The target is an HxlR family transcriptional regulator.

Target sequence: MTRLRAQDTNVCGVTAAIAVIDGKWKTSLLWLLESGPHRPGELRRRLPGISEKVLTQALREMEADGLVDREVHDVVPPKTVYSLTAHGRELSELLGPLSDWGHRRLDRLTEAAAAS

Starting nanobody, numbered sequentially along the chain: QVQLVESGGGLVQAGGSLKVSCAASGRTLEYYNVAWFRQAPGKEREFVSGIDMFGITYYADSVKGRFTISRDNTKNTVSLQMDSLKPEDTAVYYCAARHGGGRALRNPNKLNYWGQGTQVTVSS

This is the structural model for those sequences.
């Protein structure tokens, strides 16, 4: 029986958010899944360079963090489909402005290099 | 900063075809989601078509089956092939871009970079 107790959650919210998007692929997976449900094979084809092992691990971690739902369709052979949760969709939307900030930073770096 | 320039607009007879292109400079479009919007006189800007950074395409119902969006990362362009044109397709066509997921492509308030527009006129 799992016992639920209040635990020390004395961490910064930004730290908690960054922890769920760690690694190379999770932000791309969030954004790709904005288009709708996808099978793992399609996700892999849309993300050149990702291995099946890395994709599977990333999706399982995202499922554990409540960012994606995994659904097994009752057909032969069974089909697994991933989709965003409401929690995952909220995070995906917040990454847009962060990416805009990152782009402005890249512009600043390019501008500084040209001036030297 | 990415800068966007549309081209390929013009006058065409109903039933004809036209291809508009959106060329980018400053940054590669490879990591951008790109959308076409159009605005007819006296009307609000409306979504036409989009293509996300992963190659997934979106179309407004009014253009499905007639318009085809594509991207060419080698030429740093996104193009909209418009077939079976109707007078109601007459508008200024704008391309727009942003990072993020493709769901945001339909909302003009979520797009950060805009071209100046190219006029498409379809005569009857």
């Amino acid at each position: 029986m799992t016992r639920l107790r209040a635990q020390d959650t004395n961490v910064c919210g930004v730290t908690a958010a960054i922890a769920v998007i760690d690694g190379k692929w999770k932000t791309s997976l969030l954004w790709l899944l904005e288009s709708g449900p996808h099978r793992p094979g399609e996700l892999r084809r849309r993300l050149p360079g990702i291995s099946e092992k890395v994709l599977t691990q990333a999706l399982r971690e995202m499922e554990a963090d409540g960012l994606v739902d995994r659904e097994v369709h009752d057909v032969v052979p069974p089909k697994t489909v991933y989709s965003l949760t409401a929690h995952g969709r909220e995070l995906s939307e917040l990454l847009g402005p962060l990416s805009d900030w990152g782009h402005r930073r890249l512009d600043r770096l390019t501008e500084a290099a040209a001036a030297s | 900063q990415v800068q966007l320039v549309e081209s390929g607009g013009g006058l065409v007879q109903a039933g004809g075809s036209l291809k508009v292109s959106c060329a980018a400079s400053g940054r590669t479009l490879e990591y951008y989601n790109v959308a076409w919007f159009r605005q007819a006189p006296g009307k609000e800007r409306e979504f036409v078509s989009g293509i996300d950074m992963f190659g997934i395409t979106y179309y407004a119902d009014s253009v499905k089956g007639r318009f085809t969006i594509s991207r060419d990362n080698t030429k740093n362009t996104v193009s909209l092939q418009m077939d079976s044109l109707k007078p109601e397709d007459t508008a200024v066509y704008y391309c727009a871009a942003r990072h993020g997921g493709g769901r945001a492509l339909r909302n003009p308030n979520k797009l950060n970079y805009w071209g100046q527009g190219t006029q498409v006129t379809v005569s009857s």

All structures and binding outcomes here are computed predictions, not laboratory measurements.

## Design 1

Q: Binder Phe54 in CDR2 rests against target Ser28, Trp31, Leu32 and Leu47, with a backbone hydrogen bond to Arg46. Binder Gly55 grazes that arginine, and binder Arg98 grazes target Gly96, Pro97 and Asp100. Which way would binding move with Phe54→Leu, Gly55→Leu and Arg98→Tyr?

A: Sharply downward, by prediction, so the starting nanobody remains the baseline, the best design so far. No reliable bound structure emerges. Leucine may fill the hydrophobic patch less well than phenylalanine, but any of the substitutions could be responsible.

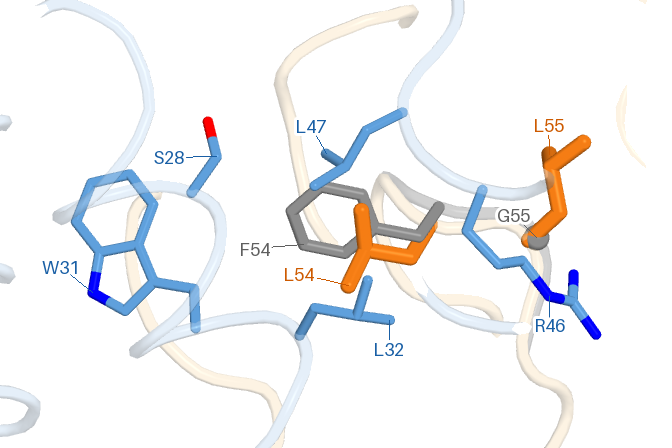
Phe54→Leu and Gly55→Leu overlaid on the baseline pose, with old side chains gray, new ones orange, and target Ser28, Trp31, Leu32, Arg46 and Leu47 blue. In every panel, a dashed line is a polar contact in that particular model; the discussion ignores those that don't recur across predictions.

## Design 2

Q: Binder Gly101 in CDR3 lightly contacts target Trp31 and Glu34. Is Gly101→Leu beneficial, detrimental or neutral?

A: Strongly detrimental, as modelled. The leucine packs against target Trp31, Ser92 and Leu95, and some contacts form elsewhere, but hydrogen bonds from binder His99 to target His103 and from binder Arg103 to target Glu34 disappear. The added bulk probably shifts the loop off its polar partners.

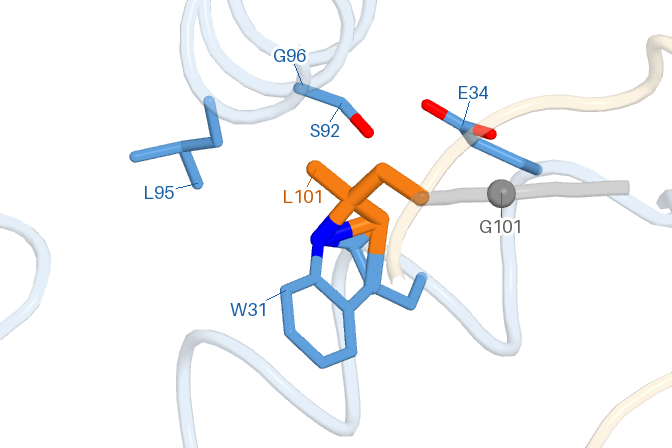
Gly101→Leu with target Trp31, Glu34, Ser92 and Leu95.

## Design 3

Q: Binder His99 packs against and hydrogen-bonds to target Ser99 and His103. Binder Gly102 grazes target Trp31 and Glu34, binder Asn112 grazes target Asp100, and binder Glu30 has no stable contact. Do Glu30→Ser, His99→Ser, Gly102→Ala and Asn112→Thr improve the binder?

A: It appears so: predicted binding rises, and all four enter the baseline. Binder Ser99 hydrogen-bonds to target Ser99 and Asp100, and the backbone of binder Ala102 bonds to target Glu34. These links may anchor CDR3 better, though no single substitution can be credited.

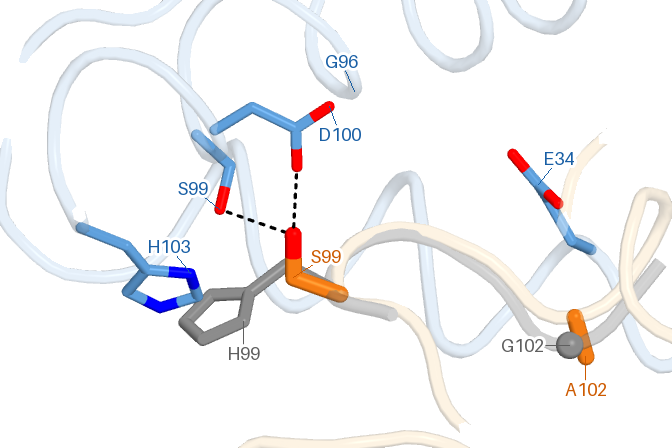
His99→Ser and Gly102→Ala with target Glu34, Ser99, Asp100 and His103.

## Design 4

Q: Binder Arg27 forms a salt bridge with target Asp107, binder Tyr32 packs against and hydrogen-bonds to target His103, and binder Ala102 has its backbone bond to target Glu34. Where would Arg27→Leu, Tyr32→Ser and Ala102→Tyr take binding?

A: Far downward in the prediction, with no dependable pose. Leucine cannot form the salt bridge, serine lacks tyrosine's reach, and the new ring may crowd CDR3.

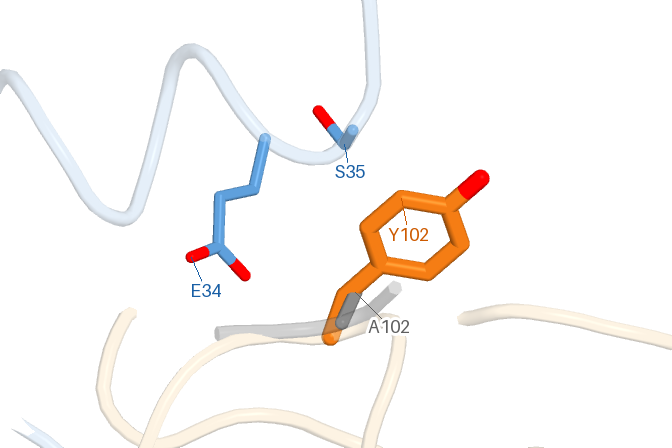
Ala102→Tyr with target Glu34 and Ser35.

## Design 5

Q: Binder Tyr32 engages target His103, binder Tyr58 leans on target Ser35, and binder Gly100 brushes target Trp31. Are Tyr32→Gln, Tyr58→Phe and Gly100→Ile together beneficial, detrimental or neutral?

A: Detrimental, by a wide predicted margin. The binder cannot be placed with confidence. Losing the ring against target His103 or forcing a branched side chain into CDR3 could explain this.

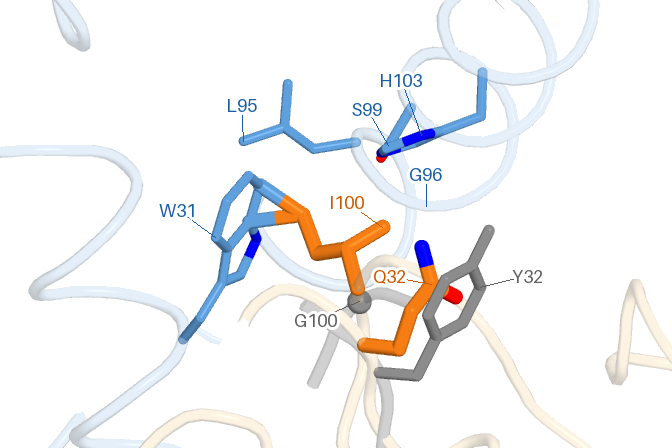
Gly100→Ile and Tyr32→Gln with target Trp31, Leu95, Ser99 and His103.

## Design 6

Q: Binder Asn107 in CDR3 has no lasting contact with the target. Is the binder improved by Asn107→Arg?

A: It appears not; predicted binding hardly changes, and the baseline stands. The arginine finds no steady partner either, which probably explains why.

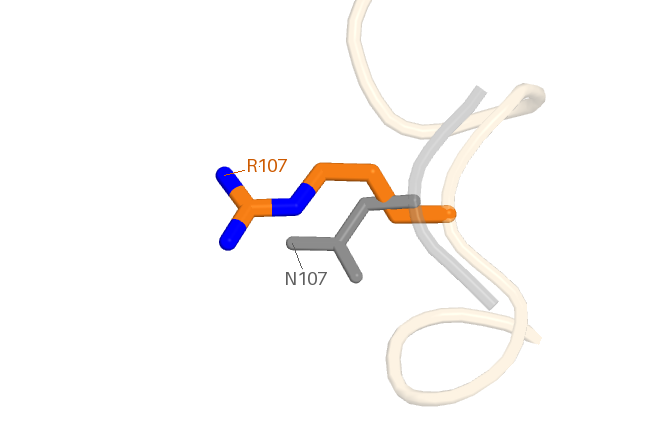
Asn107→Arg, with no target residue near enough to draw.

## Design 7

Q: Binder Tyr58 in CDR2 rests on target Ser35, while binder Asn107 and Leu111 lack stable contacts. If the baseline acquires Tyr58→Phe, Asn107→Arg and Leu111→Met, which way does binding move?

A: Upward, by prediction, and all three are carried forward. The phenylalanine still rests on target Ser35, so the hydroxyl seems dispensable, and the other two remain unengaged. Since Asn107→Arg alone is neutral, the gain probably involves Tyr58→Phe or Leu111→Met, but the contacts do not explain it.

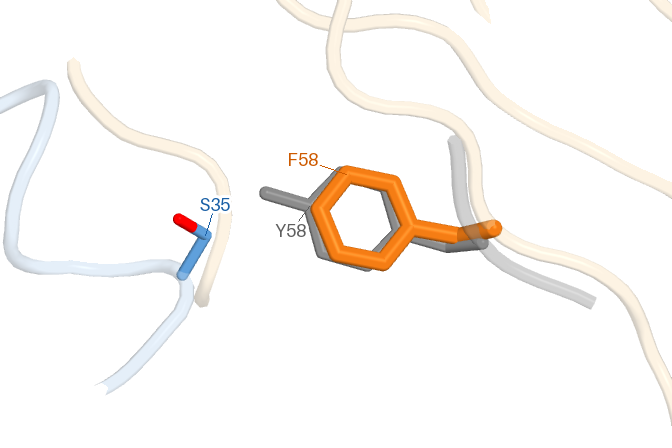
Tyr58→Phe with target Ser35.

## Design 8

Q: Binder Phe54 occupies the patch around target Trp31, which binder Gly100 brushes. Binder Ile56 lies against target Ser35 and Arg46, and binder Ser99 bonds to target Ser99 and Asp100. Which label fits Phe54→Val, Ile56→Met, Ser99→Asn and Gly100→Asn: beneficial, detrimental or neutral?

A: Detrimental, with a large computed loss and no trustworthy pose. Valine may be too short to replace the ring, although the other substitutions could contribute.

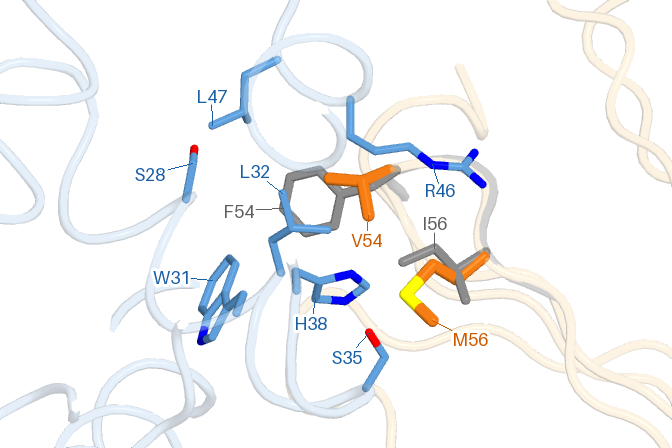
Phe54→Val and Ile56→Met overlaid on the baseline pose, with target Trp31, Leu32, Ser35 and Arg46.

## Design 9

Q: Binder Met53 packs against target Trp31, binder Tyr31 skims target His103, and binder Leu29 and Ala104 have no steady partners. Do Leu29→Ile, Tyr31→Asp, Met53→Pro and Ala104→Gly improve the binder?

A: Apparently not; modelled binding stays about level, and none is kept. No new residue holds a target contact, suggesting that the methionine's packing is not essential.

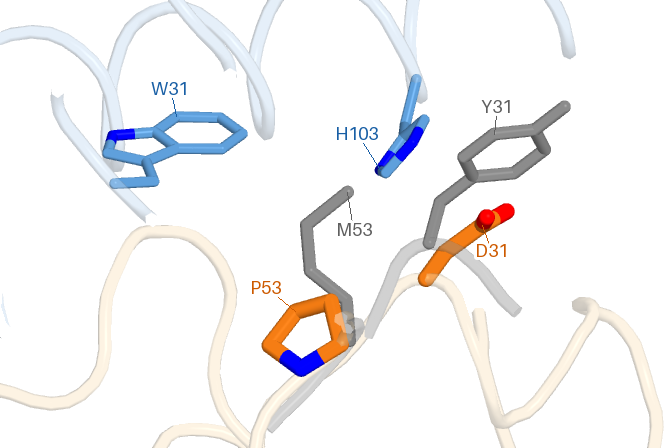
Met53→Pro and Tyr31→Asp with target Trp31 and His103.

## Design 10

Q: Binder Ile56 in CDR2 sits against target Ser35 and Arg46. In which direction would Ile56→Thr move binding?

A: Steeply downward, as predicted. Threonine only grazes those two residues. It is branched like isoleucine but smaller and more polar, so it probably gives up useful nonpolar packing.

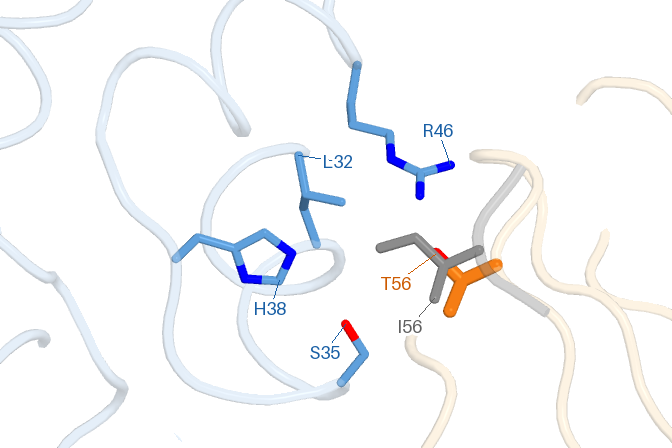
Ile56→Thr with target Leu32, Ser35, His38 and Arg46.

## Design 11

Q: Binder Phe54 fills the hydrophobic patch, the backbone of binder Gly55 bonds to target Arg46, and binder Gly101 skims target Trp31 and Glu34. Binder Arg103 lies against target Glu34 and Arg89, bonding to the former through its backbone. Are Phe54→Asp, Gly55→Trp, Gly101→Phe and Arg103→Asp beneficial, detrimental or neutral?

A: Severely detrimental in the prediction, which yields no reliable complex. Aspartate might suit target Arg89, but any benefit is probably outweighed by a charge in the hydrophobic patch and large rings replacing glycines.

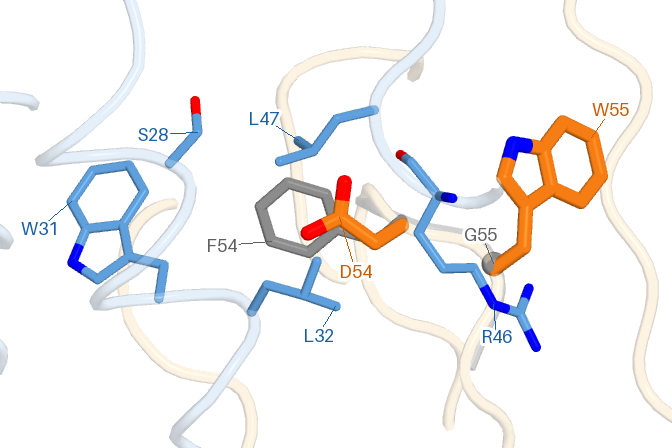
Phe54→Asp and Gly55→Trp overlaid on the baseline pose, with target Trp31, Leu32, Arg46 and Leu47.

## Design 12

Q: Binder Phe54 nestles among target Ser28, Trp31, Leu32 and Leu47. Is the binder improved by Phe54→Trp?

A: It appears not; predicted binding worsens greatly. Tryptophan keeps the backbone bond to target Arg46 but packs against that residue in place of Leu47, and binder Met53 loses its packing with target Trp31. The larger ring seems to fit the patch poorly, so being aromatic is probably not enough.

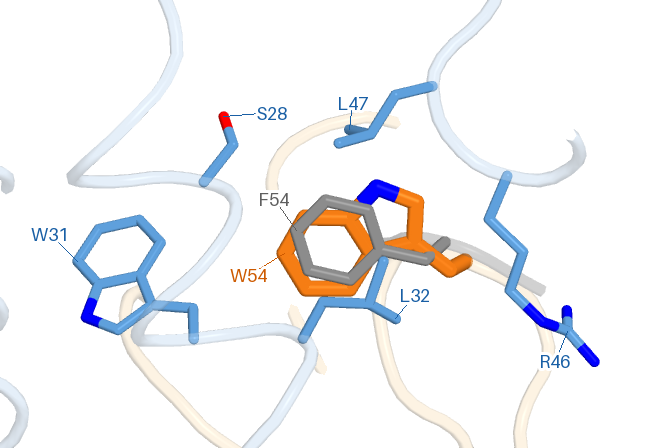
Phe54→Trp with target Ser28, Trp31, Leu32, Arg46 and Leu47.

## Design 13

Q: Binder Asn33 in CDR1 makes no consistent target contact. Which way would binding go with Asn33→Ser?

A: Upward, by prediction, and the substitution joins the baseline. Serine has no steady partner either, so contacts do not explain the gain. A smaller side chain may help the neighbouring loops settle.

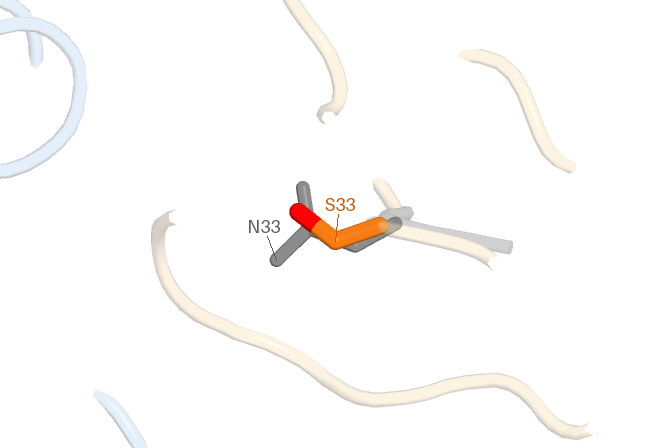
Asn33→Ser, with no target residue close enough to show.

## Design 14

Q: Binder Arg27 now engages target His103 as well as Asp107, and binder Ser99 touches target Gly96 and bonds to Asp100. Binder Arg103 meets target Glu34 and Arg89, and binder Thr112 grazes target Asp100. Are Arg27→Lys, Ser99→Asn, Arg103→Lys and Thr112→Gly beneficial, detrimental or neutral?

A: Detrimental, as computed. Binder Lys27 keeps the salt bridge but loses target His103, binder Lys103 no longer packs against target Arg89, and the glycine has no stable contact. These losses may outweigh the asparagine's hydrogen bonds to target Ser99, Asp100 and His103.

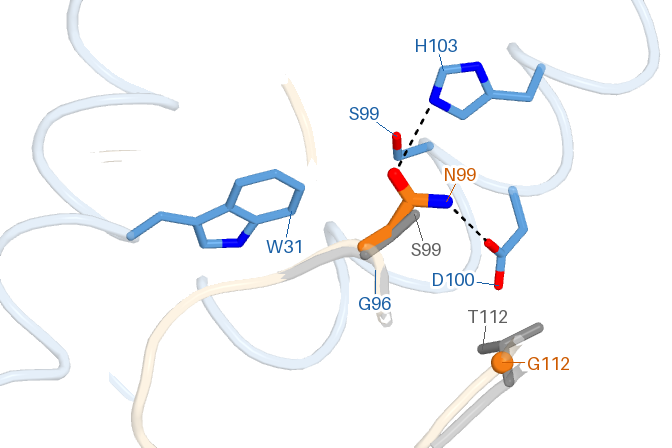
Ser99→Asn and Thr112→Gly with target Gly96, Ser99, Asp100 and His103.

## Design 15

Q: Binder Phe54 sits in the hydrophobic patch, binder Gly55 and Gly100 brush target Arg46 and Trp31 respectively, and binder Arg103 contacts target Glu34 and Arg89. Do Phe54→Ser, Gly55→Tyr, Gly100→Ile and Arg103→Tyr improve the binder?

A: It seems not; predicted binding falls steeply, and the pose is uncertain. Serine probably leaves the patch uncovered, while bulky replacements for the glycines may distort both loops.

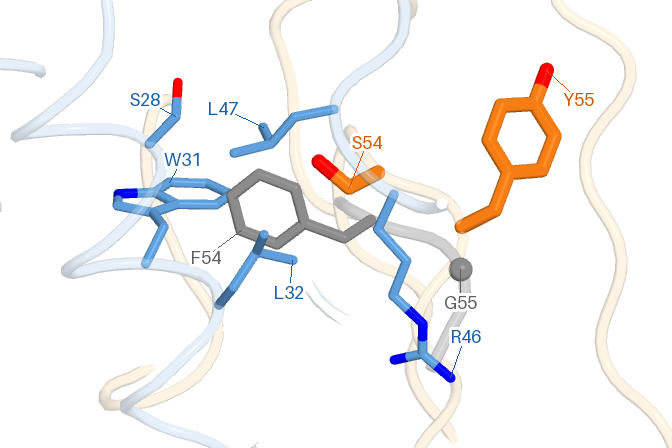
Phe54→Ser and Gly55→Tyr with target Trp31, Leu32, Arg46 and Leu47.

## Design 16

Q: In CDR2, binder Met53 rests on target Trp31, and binder Ile56 and Phe58 on target Ser35. The isoleucine also meets target Arg46, which binder Gly55 skims. Where would Met53→His, Gly55→Pro, Ile56→Arg and Phe58→Tyr send binding?

A: Far downward, as modelled, with no convincing bound arrangement. The new arginine may repel target Arg46, and proline may strain the turn, but the effects cannot be separated.

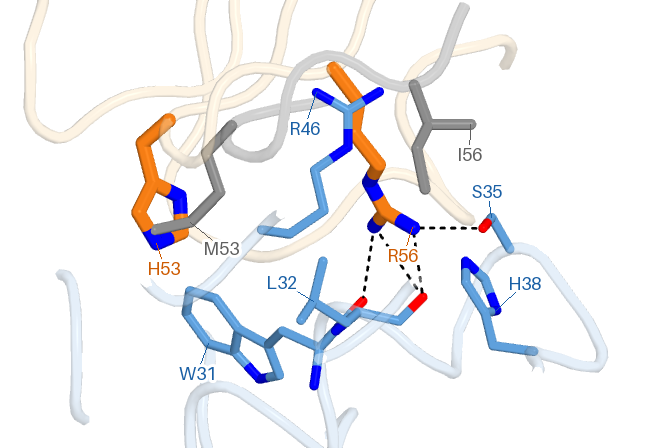
Ile56→Arg and Met53→His with target Trp31, Ser35, His38 and Arg46.

## Design 17

Q: Binder Lys110 in CDR3 has no persistent target contact. Is Lys110→Arg beneficial, detrimental or neutral?

A: Neutral in the prediction, so lysine stays. Arginine gains a salt bridge with target Glu93, but the cost of shedding water and fixing a flexible side chain may cancel the benefit.

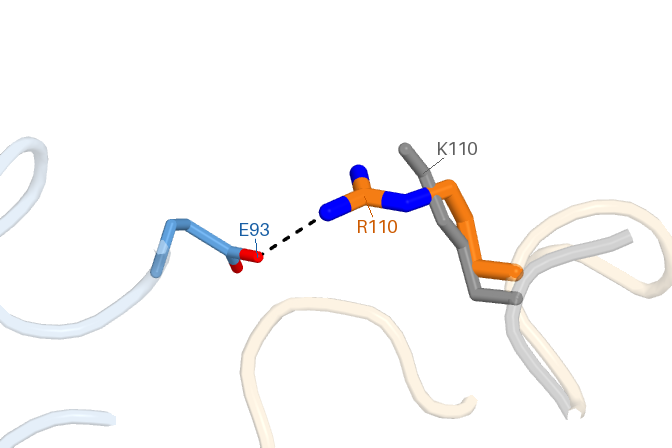
Lys110→Arg with target Glu93.

## The best design and what the predictions favor

Design 13 is the best overall, with far better predicted binding than the start and a confidently modelled interface. It carries Glu30→Ser, Asn33→Ser, Tyr58→Phe, His99→Ser, Gly102→Ala, Asn107→Arg, Leu111→Met and Asn112→Thr.

Final sequence: QVQLVESGGGLVQAGGSLKVSCAASGRTLSYYSVAWFRQAPGKEREFVSGIDMFGITFYADSVKGRFTISRDNTKNTVSLQMDSLKPEDTAVYYCAARSGGARALRRPNKMTYWGQGTQVTVSS

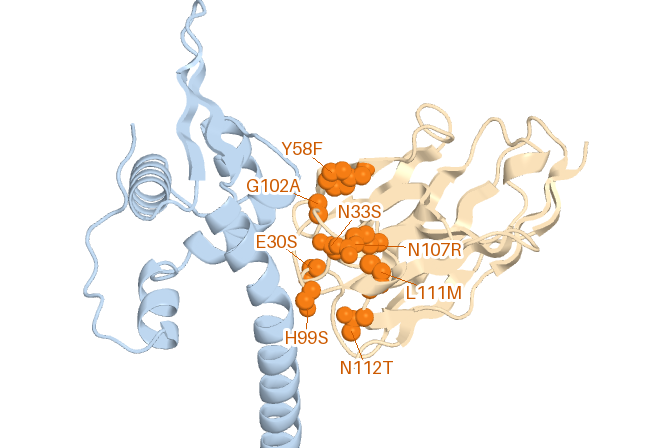
The final complex, with the target pale blue, the binder pale orange, and side chains that differ from the start as orange spheres.

The predictions favor closely fitted hydrophobic residues in CDR2: binder Phe54 against target Ser28, Trp31, Leu32 and Leu47, and binder Ile56 against target Ser35 and Arg46, with binder Phe58 alongside. In CDR3 they favor small residues at binder positions 99 to 102, with binder Ser99 bonding to target Asp100 and the backbone of binder residues 101 to 103 holding target Glu34. In CDR1 they favor serine at binder position 33 and, on evidence from combined substitutions only, keeping binder Arg27 against target His103 and Asp107 and binder Tyr32 against target His103.

They argue most clearly against tryptophan at binder position 54, threonine at 56 and leucine at 101. Every combination that replaces binder Phe54, Gly55 or Gly100 also fares poorly. An added contact does not guarantee better predicted binding, so avoid bulk that gains packing at the expense of existing hydrogen bonds.